# Editing a minibinder against the ribonuclease P protein component

The target was the ribonuclease P protein component from Planctomycetota, possibly a single domain of it.

Target sequence: MNSNRFPKSARLLKSDEFDRVFRRRCVVSDDLLVLHAERGLAEETRMGLVVSRKCGNAVVRNRWKRILREAFRLVRSELPQGLDLVIVPRRNGKPGAIPSLVAAQSSLSELVKRAAKKLASASK

Starting binder sequence: DDSNSEFVRDIIAFIFELYIDAIDNPESRREFLRILDTMISEMKKRGDKRAEWVVKILEDLKKDVKKML

All structures and binding effects described here were predicted by computation, and none was measured.

## Trial 1

Three binder edits, F to Y at position 16, D to E at position 21 and I to E at position 57, were together expected to reduce affinity sharply against the starting design, the first parent. Y16 kept the ring's contacts with target R25 and H36 and added a hydrogen bond to R25. E21 preserved the salt bridge to target R90, while E57 paired with target R25, replacing an isoleucine that had only grazed target R23. These reasonable-looking contacts did not explain the loss, and the edits were dropped.

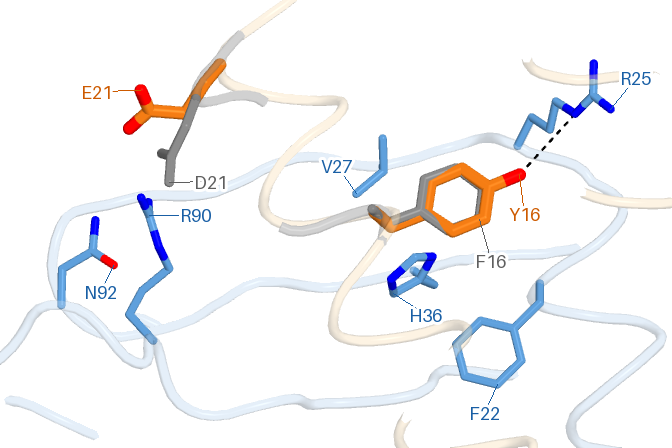
F to Y at position 16 and D to E at position 21 near target R25, H36 and R90, with old side chains gray, new ones orange and target residues blue. Throughout, dashed lines are the polar contacts of just the one model drawn; the text follows the consensus of the predictions, so the two can differ.

## Trial 2

R to N at position 50, in the binder's third helix, was expected to reduce affinity. The arginine had formed a salt bridge with target D19, which the shorter, neutral asparagine scarcely reached. Losing that charge pair was the likely cause, and the parent kept R50.

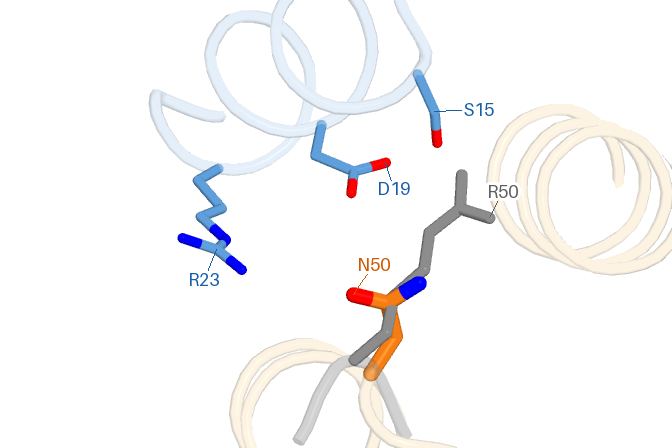
R to N at position 50, beside target S15, D19 and R23.

## Trial 3

With E to W at position 17, in the first helix, expected affinity fell steeply. The parent's glutamate had paired with target R90, whereas the variant could not be placed reliably on the target. Tryptophan removed the charge and added considerable bulk, either of which might have hurt. It was not kept.

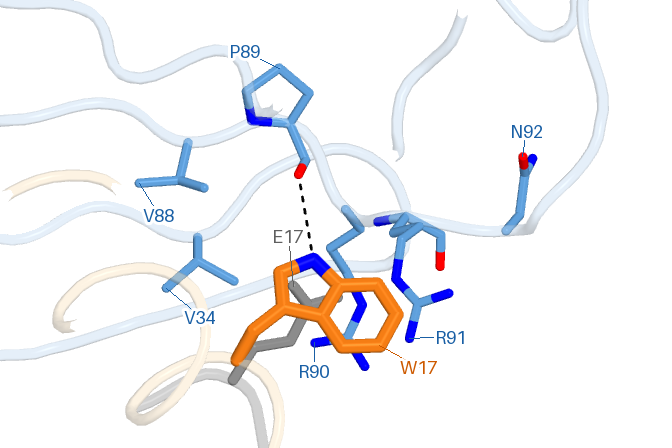
E to W at position 17, among target V34, V88, P89, R90 and R91.

## Trial 4

Combining E to K at position 17 with R to E at position 50 was expected to reduce affinity greatly, and the parent stood. No dependable binding arrangement emerged. Both edits reversed the binder's side of a salt bridge, so in the parent's orientation lysine would have faced target R90 and glutamate would have faced target D19. Repulsion was a plausible explanation, although the effects of the two edits could not be separated.

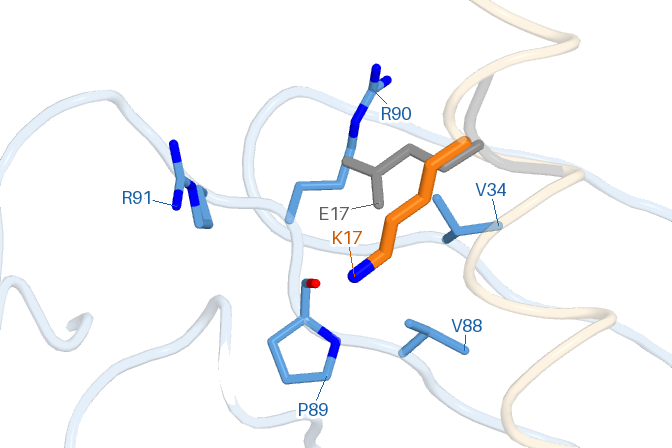
E to K at position 17, with the variant laid onto the parent's pose near target V34, R90 and R91.

## Trial 5

D to L at position 10 was expected to leave affinity essentially unchanged. The aspartate had rested against target S52, and leucine kept that contact while also reaching target V50. Binder E17 additionally met target R91. This first-helix site apparently tolerated a hydrophobic side chain without profiting from it, so D10 stayed.

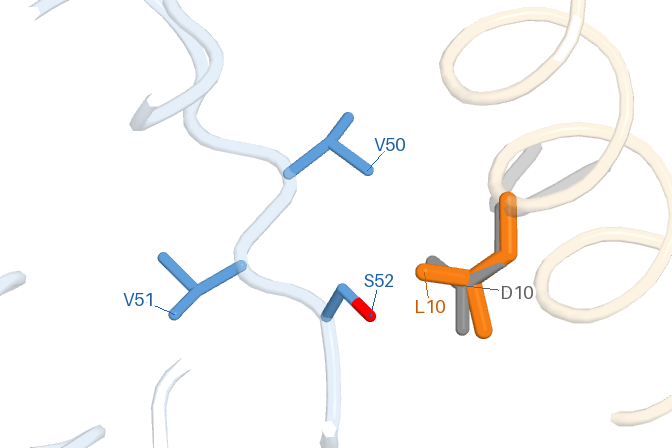
D to L at position 10, next to target V50, V51 and S52.

## Trial 6

A to F at position 13, E to Y at position 17 and I to D at position 57 brought a large expected reduction in affinity and were discarded. The variant's placement was too uncertain to read contacts from. In the parent, the small A13 sat against V50 and V88 on the target's strands, where a phenyl ring may not have fitted. The edits also removed the acidic partner of target R90 and put a charge at a hydrophobic position, leaving several possible causes.

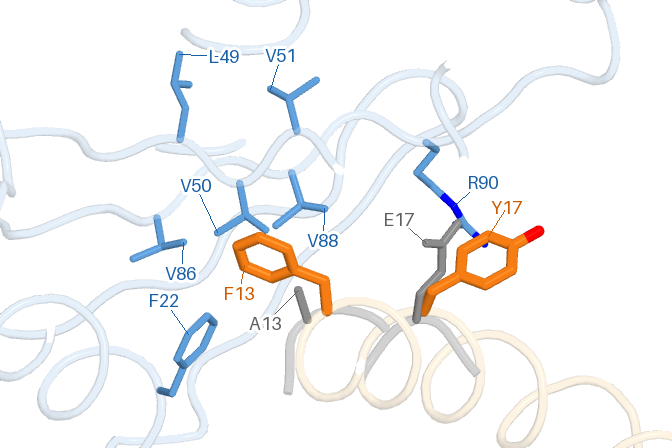
E to Y at position 17 and A to F at position 13, overlaid on the parent's pose near target F22, V50, V88 and R90.

## Trial 7

On its own, F to T at position 16 was expected to reduce affinity. The phenyl ring had lain against target R25 and H36. Threonine instead touched target V34 and hydrogen bonded to H36, and the binder shifted. Binder A13 left target V50 and V88, while binder R9 lost target F22 and found the backbone of target L13. The new hydrogen bonds apparently could not make up for a ring that helped seat the first helix, and F16 was retained.

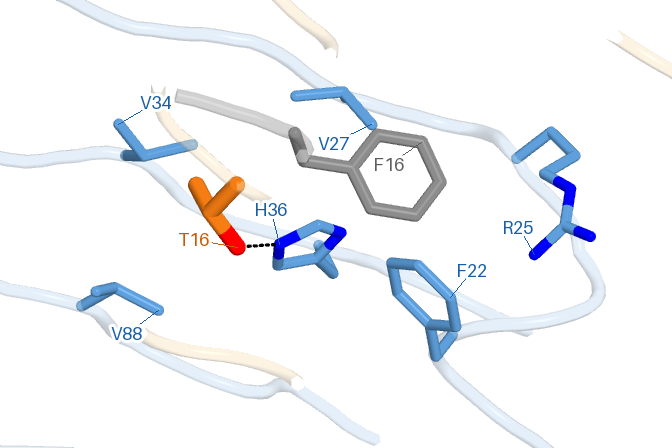
F to T at position 16, with target F22, R25, V34 and H36.

## Trial 8

A to L at position 13 together with W to E at position 53 lowered expected affinity, and neither was kept. Leucine still contacted target V50 and V88 and extended to S52. The tryptophan had covered target D19 and R23, whereas E53 paired with R23 but sat close to the like charge of D19. Binder E17 and D21 also lost their salt bridges to target R90. Either extra bulk under the first helix or repulsion at the third could have been responsible.

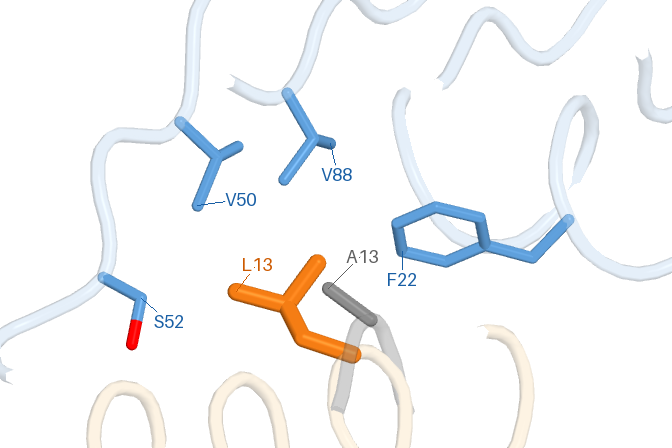
A to L at position 13, facing target F22, V50, S52 and V88.

## Trial 9

The edits S to D at position 5, R to M at position 9 and D to G at position 64 were expected to reduce affinity severely, so the parent remained. The variant had no trustworthy modelled position on the target. Previously, binder S5 had only brushed target S15, but R9 had lain across target F18, F22 and V50, and D64 had paired with target R25. Disturbing those contacts may have mattered, as may glycine's tendency to destabilize helices.

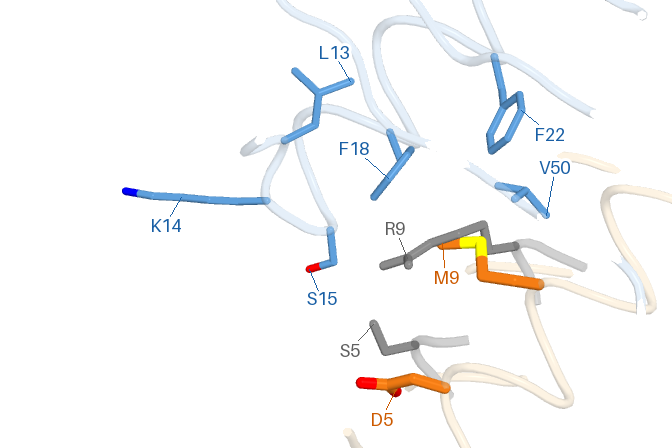
R to M at position 9 and S to D at position 5, near target S15, F18, F22 and V50.

## Trial 10

After S to N at position 5, expected affinity was about the same. Asparagine turned a glancing contact with target S15 into a closer one with a hydrogen bond, and binder D21 gained a hydrogen bond to target N92. Polar groups give up bonds to water when they pair, which may explain the lack of benefit. The edit was not carried forward.

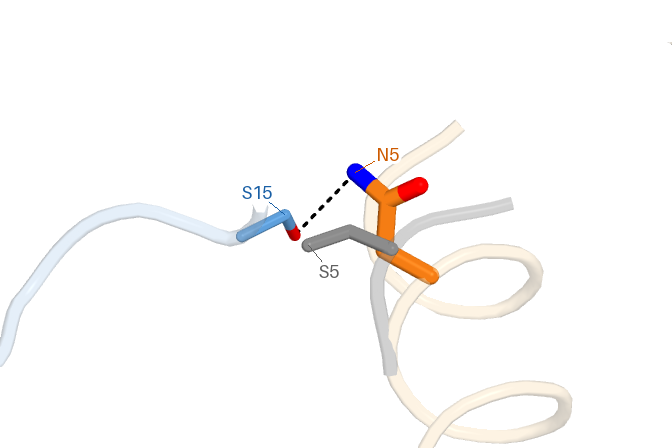
S to N at position 5, beside target S15.

## Trial 11

D to E at position 10 and W to F at position 53 were jointly expected to enhance affinity, and this variant became the parent. Glutamate, one methylene longer than aspartate, kept the contact with target S52 and reached target R53 to form a salt bridge. F53 lay against target D19 and R23 as tryptophan had, so the smaller ring seemed sufficient. Elsewhere, binder E17 met target R91 and binder D60 met target R25. The added charge pair was an attractive explanation, but neither edit was tested alone.

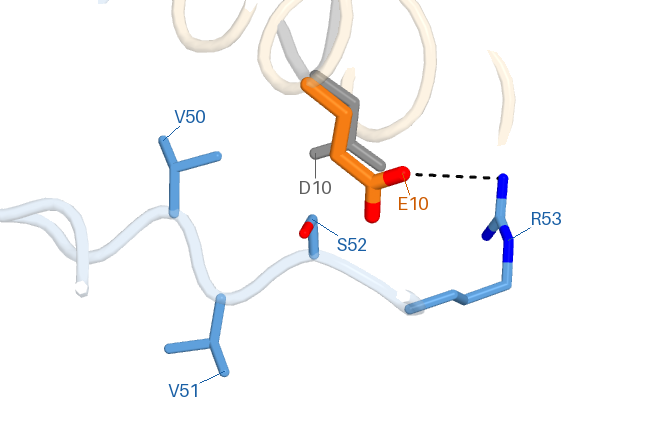
D to E at position 10, alongside target V50, S52 and R53.

## Trial 12

Against the new parent, I to V at position 12 plus F to T at position 16 was expected to reduce affinity markedly and was dropped. Valine maintained the contact with target F22. Threonine exchanged the ring's packing against target F22, R25 and H36 for a contact with V34 and a hydrogen bond to H36. The binder moved again, pulling its R9, E10 and A13 away from target F22, S52 and V50, respectively. The resemblance to trial 7 pointed toward T16, without excluding a contribution from V12.

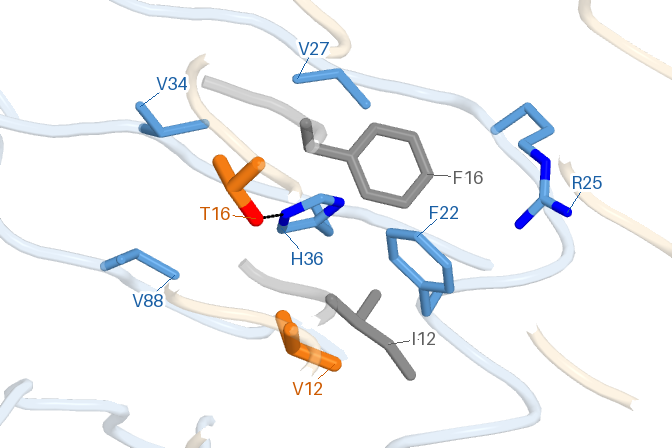
F to T at position 16 and I to V at position 12, with target F22, R25, V34 and H36.

## Trial 13

Pairing F to Y at position 16 with R to N at position 50 reduced expected affinity, and the parent was unchanged. Tyrosine preserved the ring contacts, touched target V27 and hydrogen bonded to the backbone of target F22. N50 lost the salt bridge to target D19 and found no lasting replacement. Since that edit had been unfavorable alone in trial 2, it could have accounted for this result, leaving tyrosine's own effect unresolved.

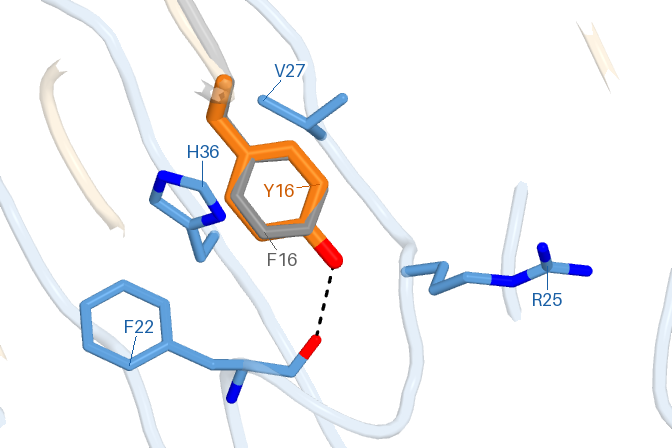
F to Y at position 16, among target F22, R25, V27 and H36.

## Trial 14

F to L at position 14, F to L at position 53 and L to F at position 61 were expected to reduce affinity by a wide margin. Binder F14 had leaned on target R91, which leucine hardly reached. L53 still met target D19 and R23, and F61 made fuller contact with target R25 than leucine had. Aromatic rings can interact favorably with arginine's flat, charged end, so losing them beside R91 and R23 may have been costly, though the contacts did not settle this. All three edits were set aside.

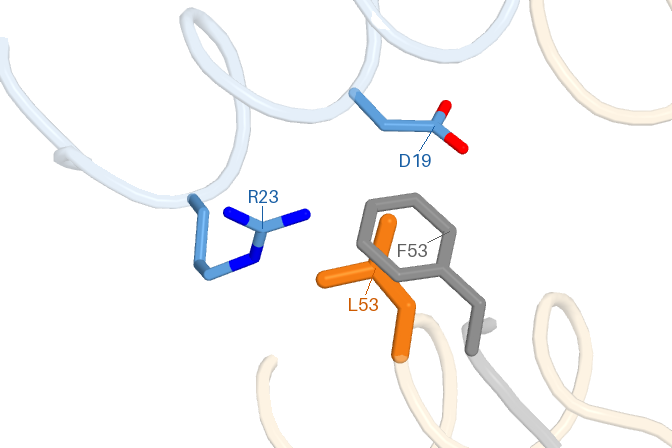
F to L at position 53, against target D19 and R23.

## Trial 15

F to T at position 16, this time with K to E at position 66, gave a large drop in expected affinity and was not adopted. Neither residue at position 66 engaged the target consistently. T16 again settled by target V34 and H36 as the binder shifted, separating binder R9 from target F22, E10 from target R53 and A13 from target V50. Every variant carrying T16 had moved, strengthening the inference that the ring set the binder's position.

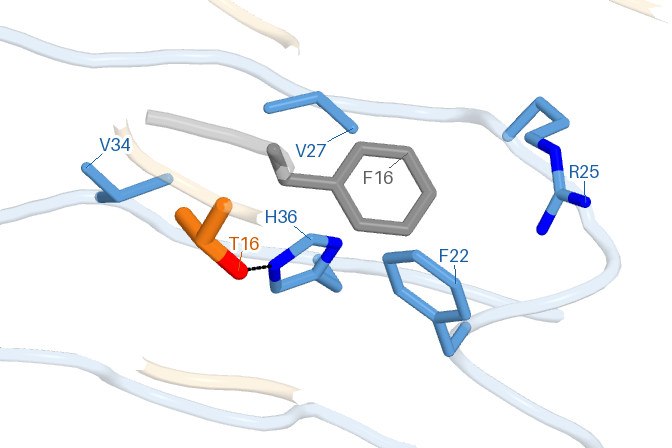
F to T at position 16, near target F22, R25, V27, V34 and H36.

## Trial 16

The single edit K to E at position 56 was expected to enhance affinity and was carried into the next parent. The lysine, on the third helix, had made no persistent contact with the target. Glutamate lay against target R23 and formed a salt bridge with it, while binder S5 gained a hydrogen bond to target S15. The benefit most likely came from replacing a positive charge near that arginine with a complementary one, without sacrificing an existing interaction.

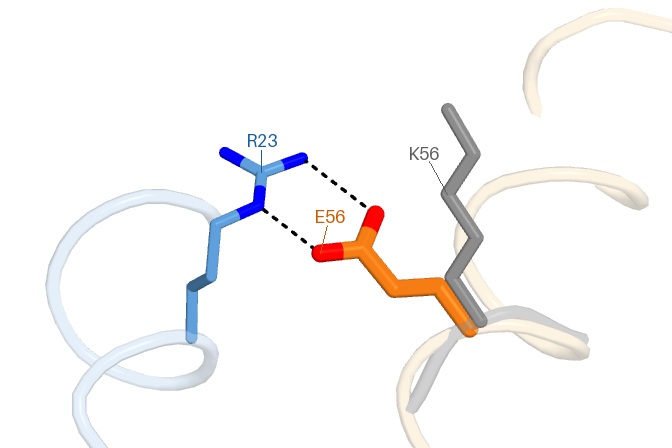
K to E at position 56, beside target R23.

## Trial 17

Together, I to V at position 12, F to D at position 14 and E to Q at position 17 enhanced expected affinity, and all three entered the parent. V12 stayed against target F22. D14 replaced the ring's contact with target R91 by salt bridges to target K54 and R91, a good chemical match for these basic loops.

Q17 gave up the salt bridge to target R90 but nestled against target V34, R90 and R91. It kept the hydrogen bond to the R91 backbone and added one to the backbone of target P89, probably because its amide could donate as well as accept. Binder I57 also came against target F22 and R23, while binder F16 lost touch with target V27. No single edit could be credited with the gain.

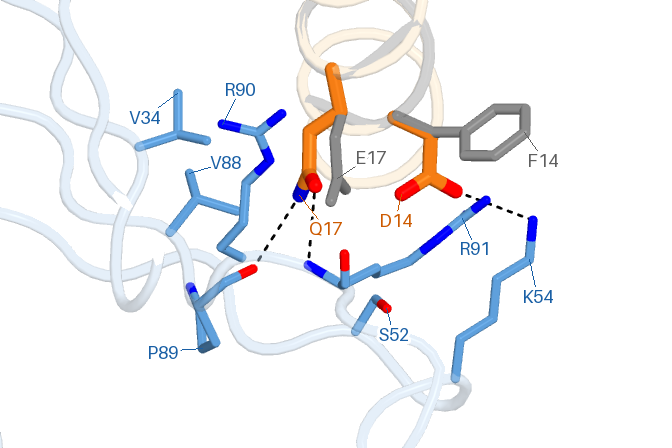
E to Q at position 17 and F to D at position 14, with target V34, K54, P89, R90 and R91.

## Trial 18

D to A at position 60 made no appreciable difference to expected affinity. Alanine still touched target R25, although the aspartate's salt bridge was gone. Binder D64 also paired with that arginine in the parent, which may have made the charge at position 60 dispensable. The parent kept D60.

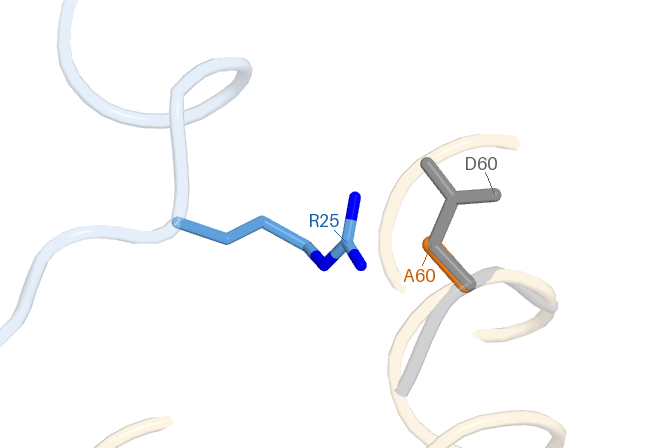
D to A at position 60, next to target R25.

## Trial 19

Q to Y at position 17 was expected to reduce affinity drastically and was rejected. Tyrosine retained contact with target R90 and the hydrogen bond to the R91 backbone, but lost glutamine's interactions with target V34 and P89. Other contacts went too: binder A13 with target V50, D21 with target R90 and I57 with target F22. As with tryptophan in trial 3, a bulky ring seemed a poor fit at this site.

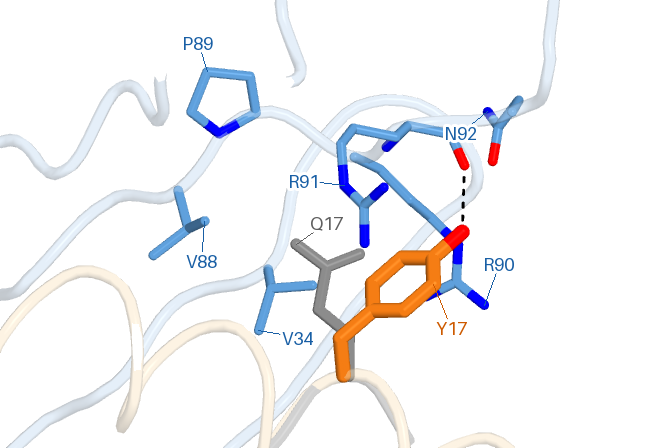
Q to Y at position 17, among target V34, P89, R90 and R91.

## The final design

The best design was the variant from trial 17, with the sequence: DDSNSEFVREIVADIFQLYIDAIDNPESRREFLRILDTMISEMKKRGDKRAEFVVEILEDLKKDVKKML

It carried E10 and F53 from trial 11, E56 from trial 16, and V12, D14 and Q17 from trial 17. Together these edits were expected to enhance affinity greatly over the starting design, and the interface was predicted with confidence.

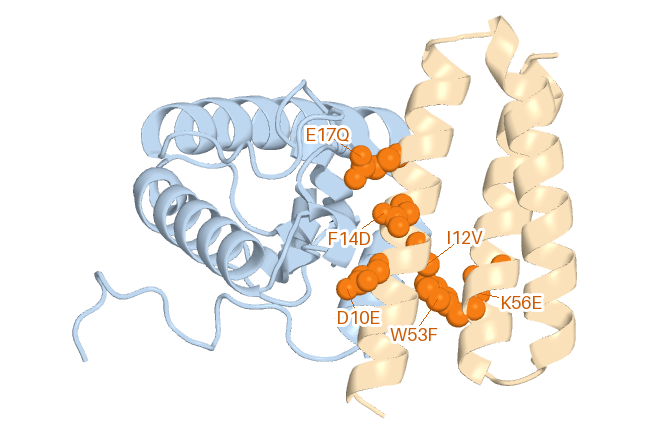
The whole final complex, with the target pale blue, the binder pale orange and the side chains that differ from the start as orange spheres.

## What the predictions favored for this target

The predictions favored a first helix seated closely against the target's hydrophobic residues. Binder R9 lay on target F18 and V50, V12 on target F22, a small A13 on target V50 and V88, and I20 on target V27 and V34. An aromatic ring at position 16, against target F22, R25 and H36, appeared to hold this arrangement in place. Position 17 suited a slender polar side chain, either glutamate pairing with target R90 or glutamine bonding to the neighboring backbone.

Around this core, the favored designs offered acids to the target's basic residues: D14 to target K54 and R91, D21 to R90, E56 to R23, and D64 and the more dispensable D60 to R25. Binder E10 touched target S52, although its salt bridge to R53 did not persist in the final complex. Near the target's acidic D19, the preference was instead for arginine at position 50 and an aromatic ring at position 53.

The clearest things to avoid were threonine at binder position 16, large rings at position 17 and the loss of R50. Larger residues at position 13 and acids at positions 53 or 57 also fared poorly, though only in combination with other edits. An extra hydrogen bond or salt bridge did not by itself guarantee higher predicted affinity, and every variant seen to shift the binder from its seat came out behind.